Binder variants against methylated-DNA--[protein]-cysteine S-methyltransferase

The target is methylated-DNA--[protein]-cysteine S-methyltransferase from Pseudomonadota.

Target sequence: MTNAYSAVMTAPFGVLGLVVRGEALAGVDFLPAATPLVPARDALTREAVRQLGAYFENPRFAFDVPLLIAGTEFQKRVWALMCAIPVGAAKSYGEAARDLKSAARAVGGACGANPLAIVIPCHRIVAARGLGGFMGRTVDDTLKIKRWLLQHEGYPGVN

Starting binder sequence: SYDTPAILLGMMILVIESDKRISRLWRKFKANPIEETKQRLVKATSKKMGVSEKEIAENLAAYVAR

This is the structural model for those sequences.
């Protein structure tokens, strides 16, 4: 149930699960709104919770919690590209695919494989029309979360 | 490969946040942003990524300015 998460915290759009492994944040997942909360039990997990809270108060908050990022070379290139998109901006799947000399479907696959939602800002990759998809179907309406994040960040292309 | 400016900047950000030694150097630089802490961070990041210290320093400045 929640034994895989180091903490489960509230967010403006629902609930987040955090995974801390050793001395690094390894996961941030969108969870169903009814998921029972789990308090952070160590200093690094408390700091990750605090930083996500700070981001919810200010979209320009710069995360600096150590990260554990595992993935293929291609996944890491896609996630790196996301991290370079500034707050308030977005890049289309097609634009990202061109930058990576790849295809939009491959970019979408890497977006869905993002282990660290929000911190690695996959919400900043959008379709040419509308928002496109977002993460898996582990929450009620993942597009509502994507819209919230982009609106929070001041991206003008929401709606 | 780090052929585009966006990919180089993004990979540096990921390395800074995910490599244990480099993230520790990053925290020291943020806490005390002097030339010594900057140079330690730049040198380690340059070695890790195989990218010149000049390019790392330029991207670090861009990252901090964001």
């Amino acid at each position: 149930m929640t034994n895989a998460y180091s903490a489960v915290m509230t967010a403006p759009f629902g609930v987040l699960g955090l995974v801390v492994r050793g001395e690094a944040l390894a996961g941030v997942d969108f969870l169903p709104a009814a998921t029972p909360l789990v308090p952070a039990r160590d200093a690094l997990t408390r700091e990750a919770v605090r930083q996500l809270g700070a981001y919810f108060e200010n979209p320009r908050f710069a995360f600096d919690v150590p990260l554990l990022i595992a993935g293929t070379e291609f996944q890491k290139r896609v996630w790196a590209l996301m991290c370079a998109i500034p707050v308030g901006a977005a890049k289309s799947y097609g634009e990202a695919a061109r930058d990576l000399k790849s295809a939009a479907r491959a970019v979408g696959g890497a977006c869905g494989a993002n282990p660290l939602a929000i911190v690695i800002p996959c919400h900043r990759i959008v379709a040419a029309r509308g928002l496109g998809g977002f993460m898996g179907r582990t929450v009620d309406d993942t597009l509502k979360i994507k819209r919230w994040l982009l609106q929070h960040e001041g991206y003008p292309g929401v709606n | 490969s780090y052929d585009t400016p966006a990919i180089l900047l993004g990979m540096m950000i990921l390395v800074i946040e995910s490599d244990k030694r480099i993230s520790r150097l990053w925290r020291k630089f943020k806490a005390n942003p002097i030339e010594e802490t900057k140079q330690r961070l730049v040198k380690a990041t340059s070695k890790k990524m195989g990218v010149s210290e000049k390019e790392i320093a330029e991207n670090l400045a861009a990252y901090v300015a964001r």

All structures and binding outcomes here are computed predictions, not laboratory measurements.

1. What's the binding verdict on L14->D, which replaces a leucine in the binder's first helix that rests on target I69, W79, A80 and C83? Unfavorable: predicted binding is weaker than for the starting design. No reliable pose emerges, probably because burying a charge in this hydrophobic patch is costly.

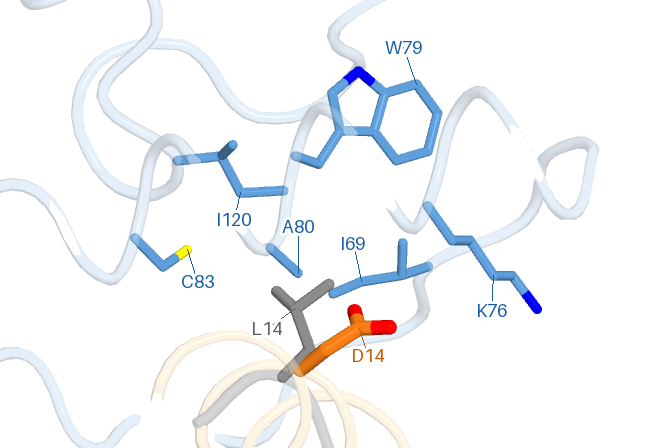
L14->D overlaid on the earlier pose, with the old side chain gray, the new one orange, and target residues including I69, W79, A80 and C83 blue. Throughout, dashed lines are the polar contacts of just the one model drawn; a bond that most other predictions lack is treated as absent in the text.

2. Binder T4 grazes target D99, while binder R66 hydrogen-bonds to the backbone of target A84 and I85. Is T4->R/R66->M a better, worse or equivalent binder? Worse than the start, by prediction. Its placement is uncertain, and neither mutation can be singled out.

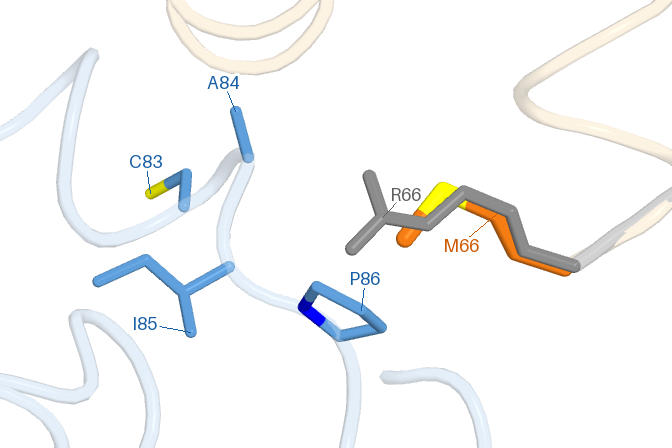
R66->M overlaid on the earlier pose, beside target C83, A84, I85 and P86.

3. S23, in the binder's second helix, has no lasting target contact. How does S23->Y affect affinity? Predicted affinity increases greatly, making this the best design so far. The tyrosine lies against target D64, V65 and P66 and hydrogen-bonds to the side chain and backbone of D64, which also gains a bond from binder W26. Anchoring this loop apparently outweighs the lost bond between binder R66 and target I85.

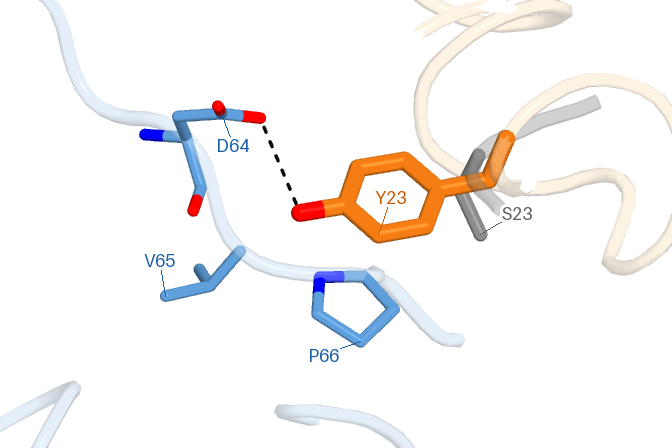
S23->Y with target D64, V65 and P66.

4. Would you expect Y23->W, replacing that tyrosine on target D64, to loosen the binder's hold? Yes, the modelled hold is looser than in the best design so far. Tryptophan touches target V65 and P66 but loses the bonds to D64, suggesting that the larger ring fits this loop less well.

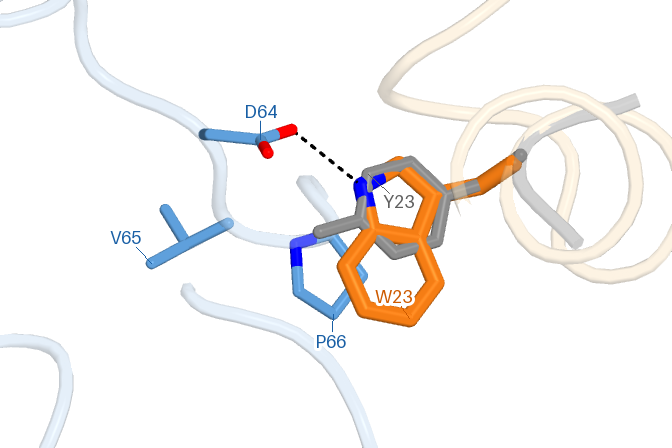
Y23->W with target D64, V65 and P66.

5. Binder I7 sits against target L81 and L100, and binder K20 skims target E23. How does I7->V/K20->E alter the interaction? The predicted interaction is greatly diminished. Valine scarcely reaches its neighbors, and glutamate makes no stable contact. Lost packing and repulsion from target E23 could both contribute.

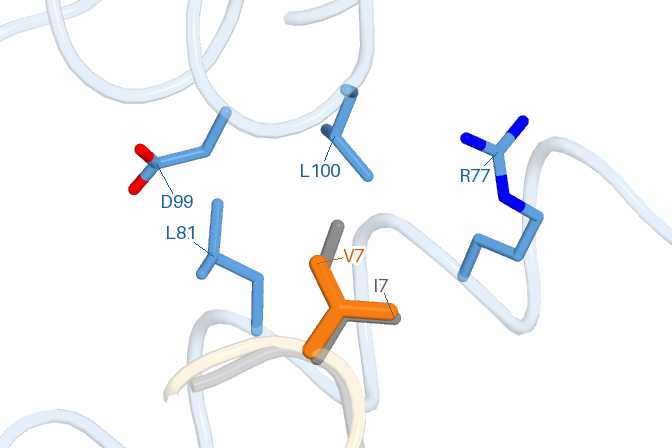
I7->V with target R77, L81, D99 and L100.

6. Binder I13 touches target C83, and binder R27 forms a salt bridge with target D64. With I13->V/R27->H, is binding tightened or loosened? Loosened, by the look of the prediction. Valine keeps its contact, but binder L14 loses target C83, and histidine offers D64 only a hydrogen bond. Either mutation could be responsible.

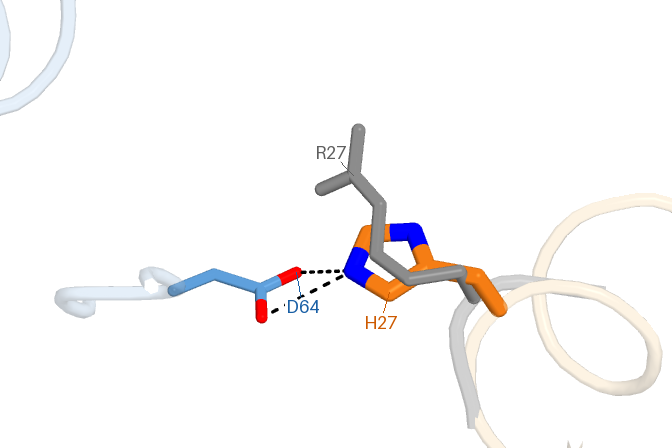
R27->H with target D64.

7. What's the verdict on A6->W, where the binder's alanine lightly brushes target A80, L81 and A84? Unfavorable: much weaker predicted binding. Tryptophan reaches target L81, A84 and K91, so the contacts alone do not explain the drop; its bulk may disturb how the helix sits.

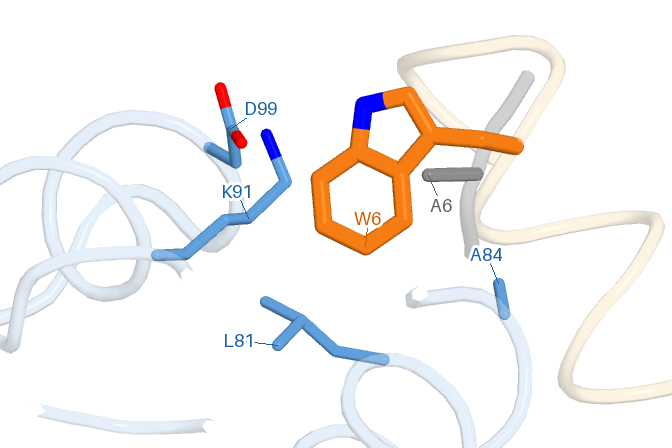
A6->W with target L81, A84, K91 and D99.

8. Binder I13 meets target C83, and binder W26 hydrogen-bonds to target D64. Is I13->F/W26->H better, worse or equivalent? A worse binder, as computed. Phenylalanine adds contact with target L67, but histidine hardly reaches D64, and binder Y23 loses its bond to that side chain. A weakened network around D64 is a plausible cause.

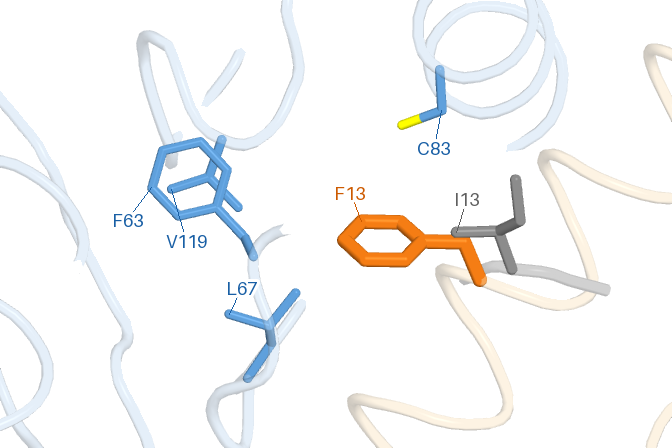
I13->F with target F63, L67, C83 and V119.

9. Binder I7 contacts target L81 and L100, while binder Y23 hydrogen-bonds to target D64. What does I7->L/Y23->I do to affinity? Nothing discernible is predicted, so the best design so far stands. Leucine touches target R77 and L100, and isoleucine covers D64, V65 and P66 without hydrogen bonds. Rearranged backbone bonds, from binder E17 and S18 to target V65 and L67, may compensate.

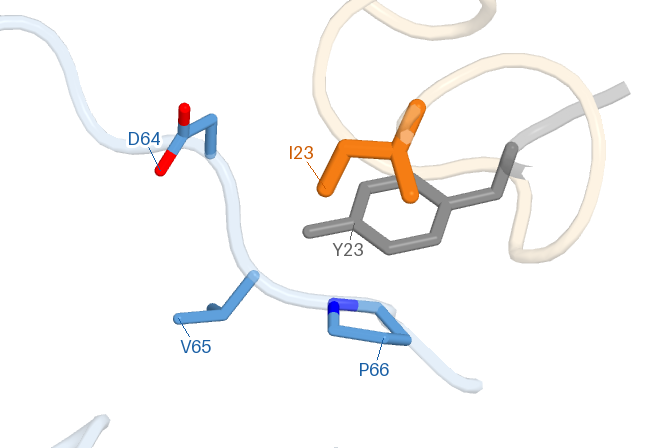
Y23->I with target D64, V65 and P66.

10. Would you expect L14->S, at the leucine lying on target I69, W79, A80 and C83, to loosen the hold? Yes, the predicted hold loosens sharply. The binder finds no dependable pose, probably because small, polar serine cannot cover this hydrophobic patch.

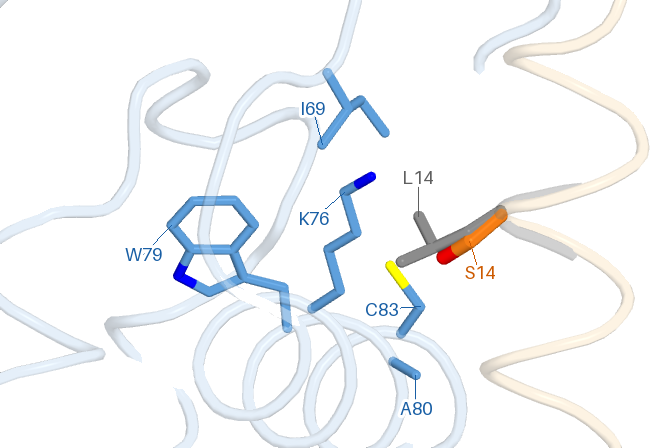
L14->S overlaid on the earlier pose, near target I69, W79, A80 and C83.

11. Binder M11 lies along target K76, R77 and A80, and binder K20 just reaches target E23. How does M11->Q/K20->L change the interaction? It is diminished in the model. Leucine settles against target E23, but glutamine retains only A80. Losing methionine's nonpolar packing may be the cost, though its effect is not isolated.

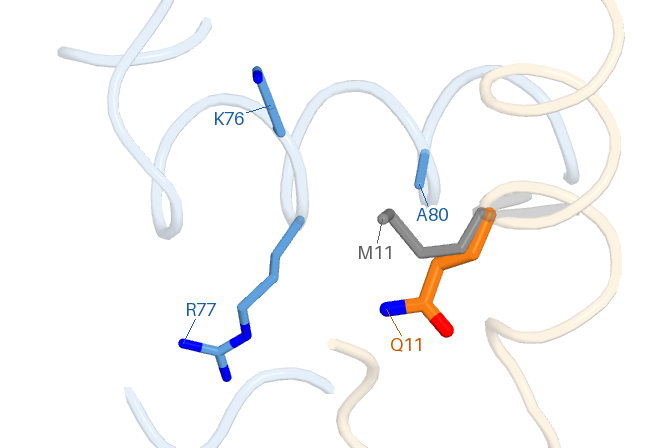
M11->Q with target K76, R77 and A80.

12. Binder Y23 and R27 both engage target D64. Does Y23->K/R27->S tighten or loosen binding? It loosens it considerably, judging by the prediction. Lysine forms a salt bridge with D64, but serine makes no lasting contact and binder W26 loses its hydrogen bond. One new charge pair seemingly cannot replace that network.

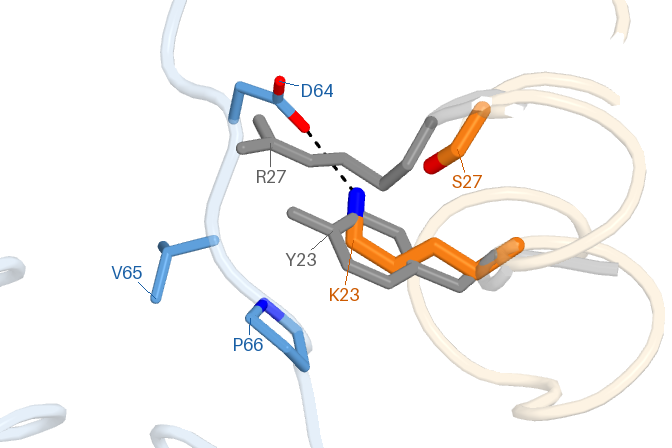
Y23->K/R27->S with target D64, V65 and P66.

13. What's the binding verdict on I7->K, at the isoleucine touching target L81 and L100? Unfavorable: far weaker computed binding. Lysine instead bonds to the backbone of target D99, and binder D3 loses its salt bridge with target R77. The two target leucines probably need a nonpolar partner.

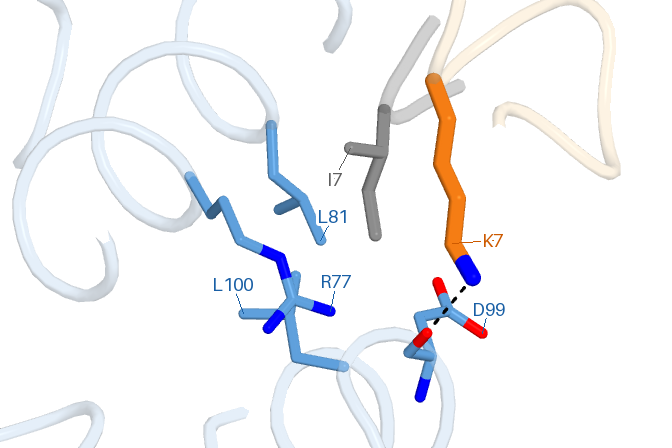
I7->K with target R77, L81, D99 and L100.

14. Binder G10 makes only glancing contact with target A80 and A84. Is G10->I better, worse or equivalent? A much worse binder is predicted, with no trustworthy pose. Having no side chain probably lets glycine bring the helices close together, whereas isoleucine would wedge them apart.

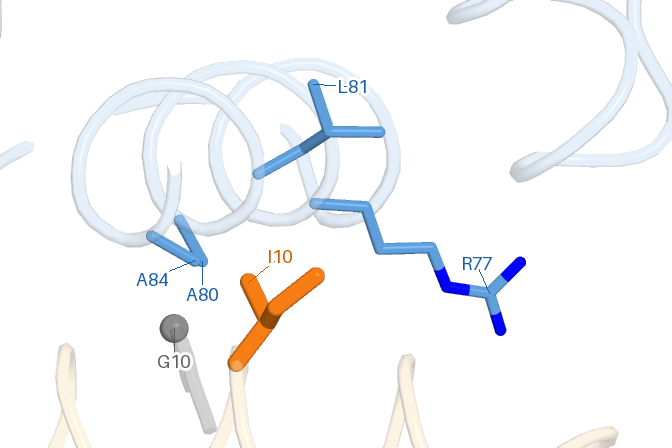
G10->I with target R77, A80, L81 and A84.

15. How does I13->R, at the isoleucine beside target C83, affect affinity? Predicted affinity is about the same, and the mutation is not kept. Arginine still touches C83 and adds a hydrogen bond to the backbone of target V119. Its long stem may stand in for isoleucine.

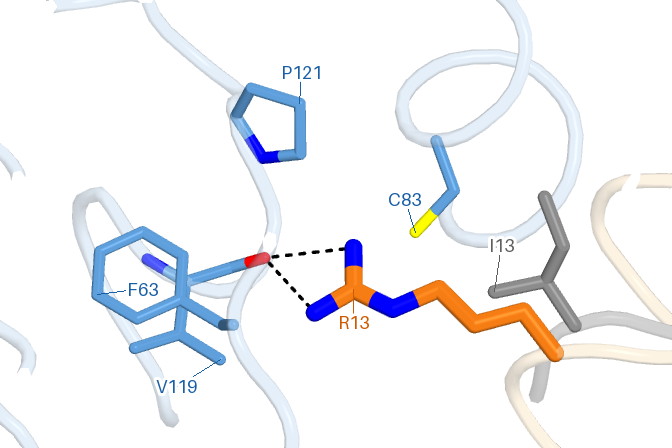
I13->R with target F63, C83, V119 and P121.

16. Binder L14 covers the patch around target A80, and binder R27 pairs with target D64. Should L14->P/R27->N loosen the hold? Yes, the modelled hold is far looser, with no well-defined pose. Proline may distort the first helix, and asparagine cannot form a salt bridge, but their effects are not separated.

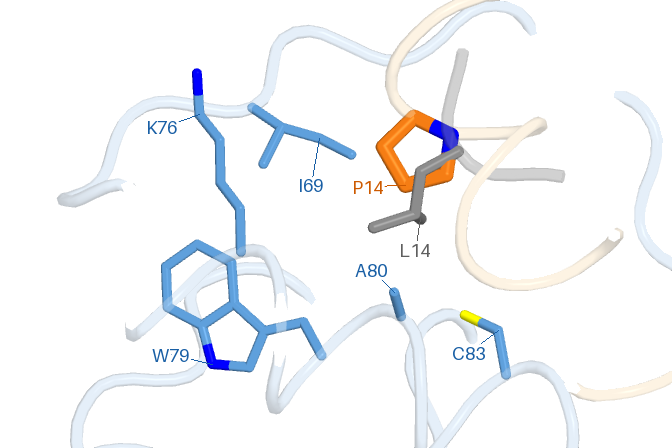
L14->P overlaid on the earlier pose, near target I69, W79, A80 and C83.

17. Binder L14 contacts target I69, W79, A80 and C83, while binder E17 shares a backbone hydrogen bond with target L67 and sits near the like-charged D64. How does L14->V/E17->K alter the interaction? The predicted interaction is enhanced, and both mutations join the best design so far. Valine retains target I69 and A80. Lysine keeps the L67 bond, adds one to the backbone of target F63, and forms a salt bridge with D64. Turning repulsion into attraction is a likely benefit, though neither mutation is tested alone.

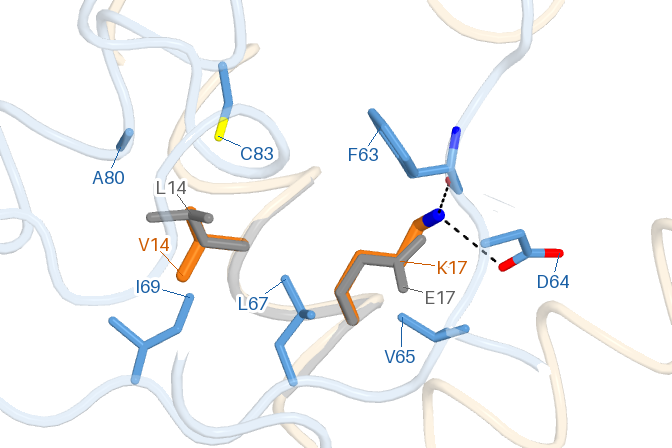
L14->V/E17->K with target F63, D64, L67, I69 and A80.

18. Binder Y23 hydrogen-bonds to target D64, and binder R66 now bonds to the backbone of target C83 and A84. With Y23->F/R66->V, is binding tightened or loosened? Greatly loosened, by prediction, relative to the best design so far. Phenylalanine keeps the packing but lacks the bonding hydroxyl, valine only grazes target C83, and binder K17 loses its salt bridge. Polar losses at either site could be responsible.

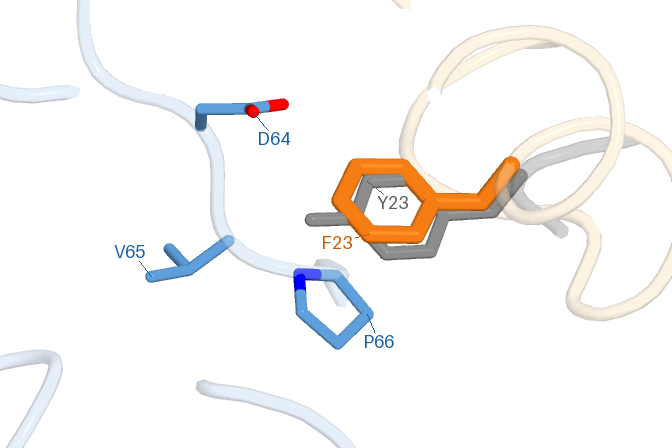
Y23->F with target D64, V65 and P66.

The best design overall carries L14->V/E17->K/S23->Y. It is predicted to bind far better than the start, with a confidently modelled interface.

Final binder sequence: SYDTPAILLGMMIVVIKSDKRIYRLWRKFKANPIEETKQRLVKATSKKMGVSEKEIAENLAAYVAR

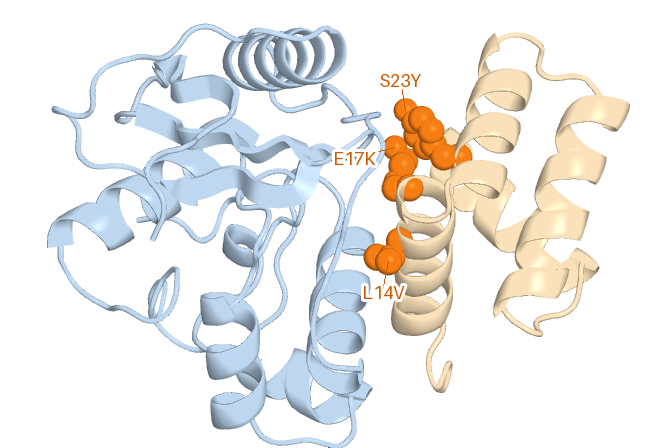
The whole final complex, with the target pale blue, the binder pale orange, and side chains that differ from the start as orange spheres.

The predictions favor a binder that lays a nonpolar face against the target's helices. That means isoleucine or perhaps leucine at binder position 7, methionine at 11, and leucine or valine at 14, with valine seen only alongside K17. Small residues suit positions 6 and 10, while 13 accepts isoleucine or arginine. The predictions disfavor bulk at 6 or 10, lysine at 7, and polar or charged residues at 14.

At the target loop from F63 to L67, they favor hydrogen-bond donors and positive charges around D64, supplied by binder K17, Y23, W26, R27 and K30. Tyrosine at 23 has the clearest support, although isoleucine holds level when paired with I7->L. Binder W26, R27 and the backbone-binding R66 appear worth keeping, and an acid at 17 worth avoiding, though that evidence comes from paired mutations.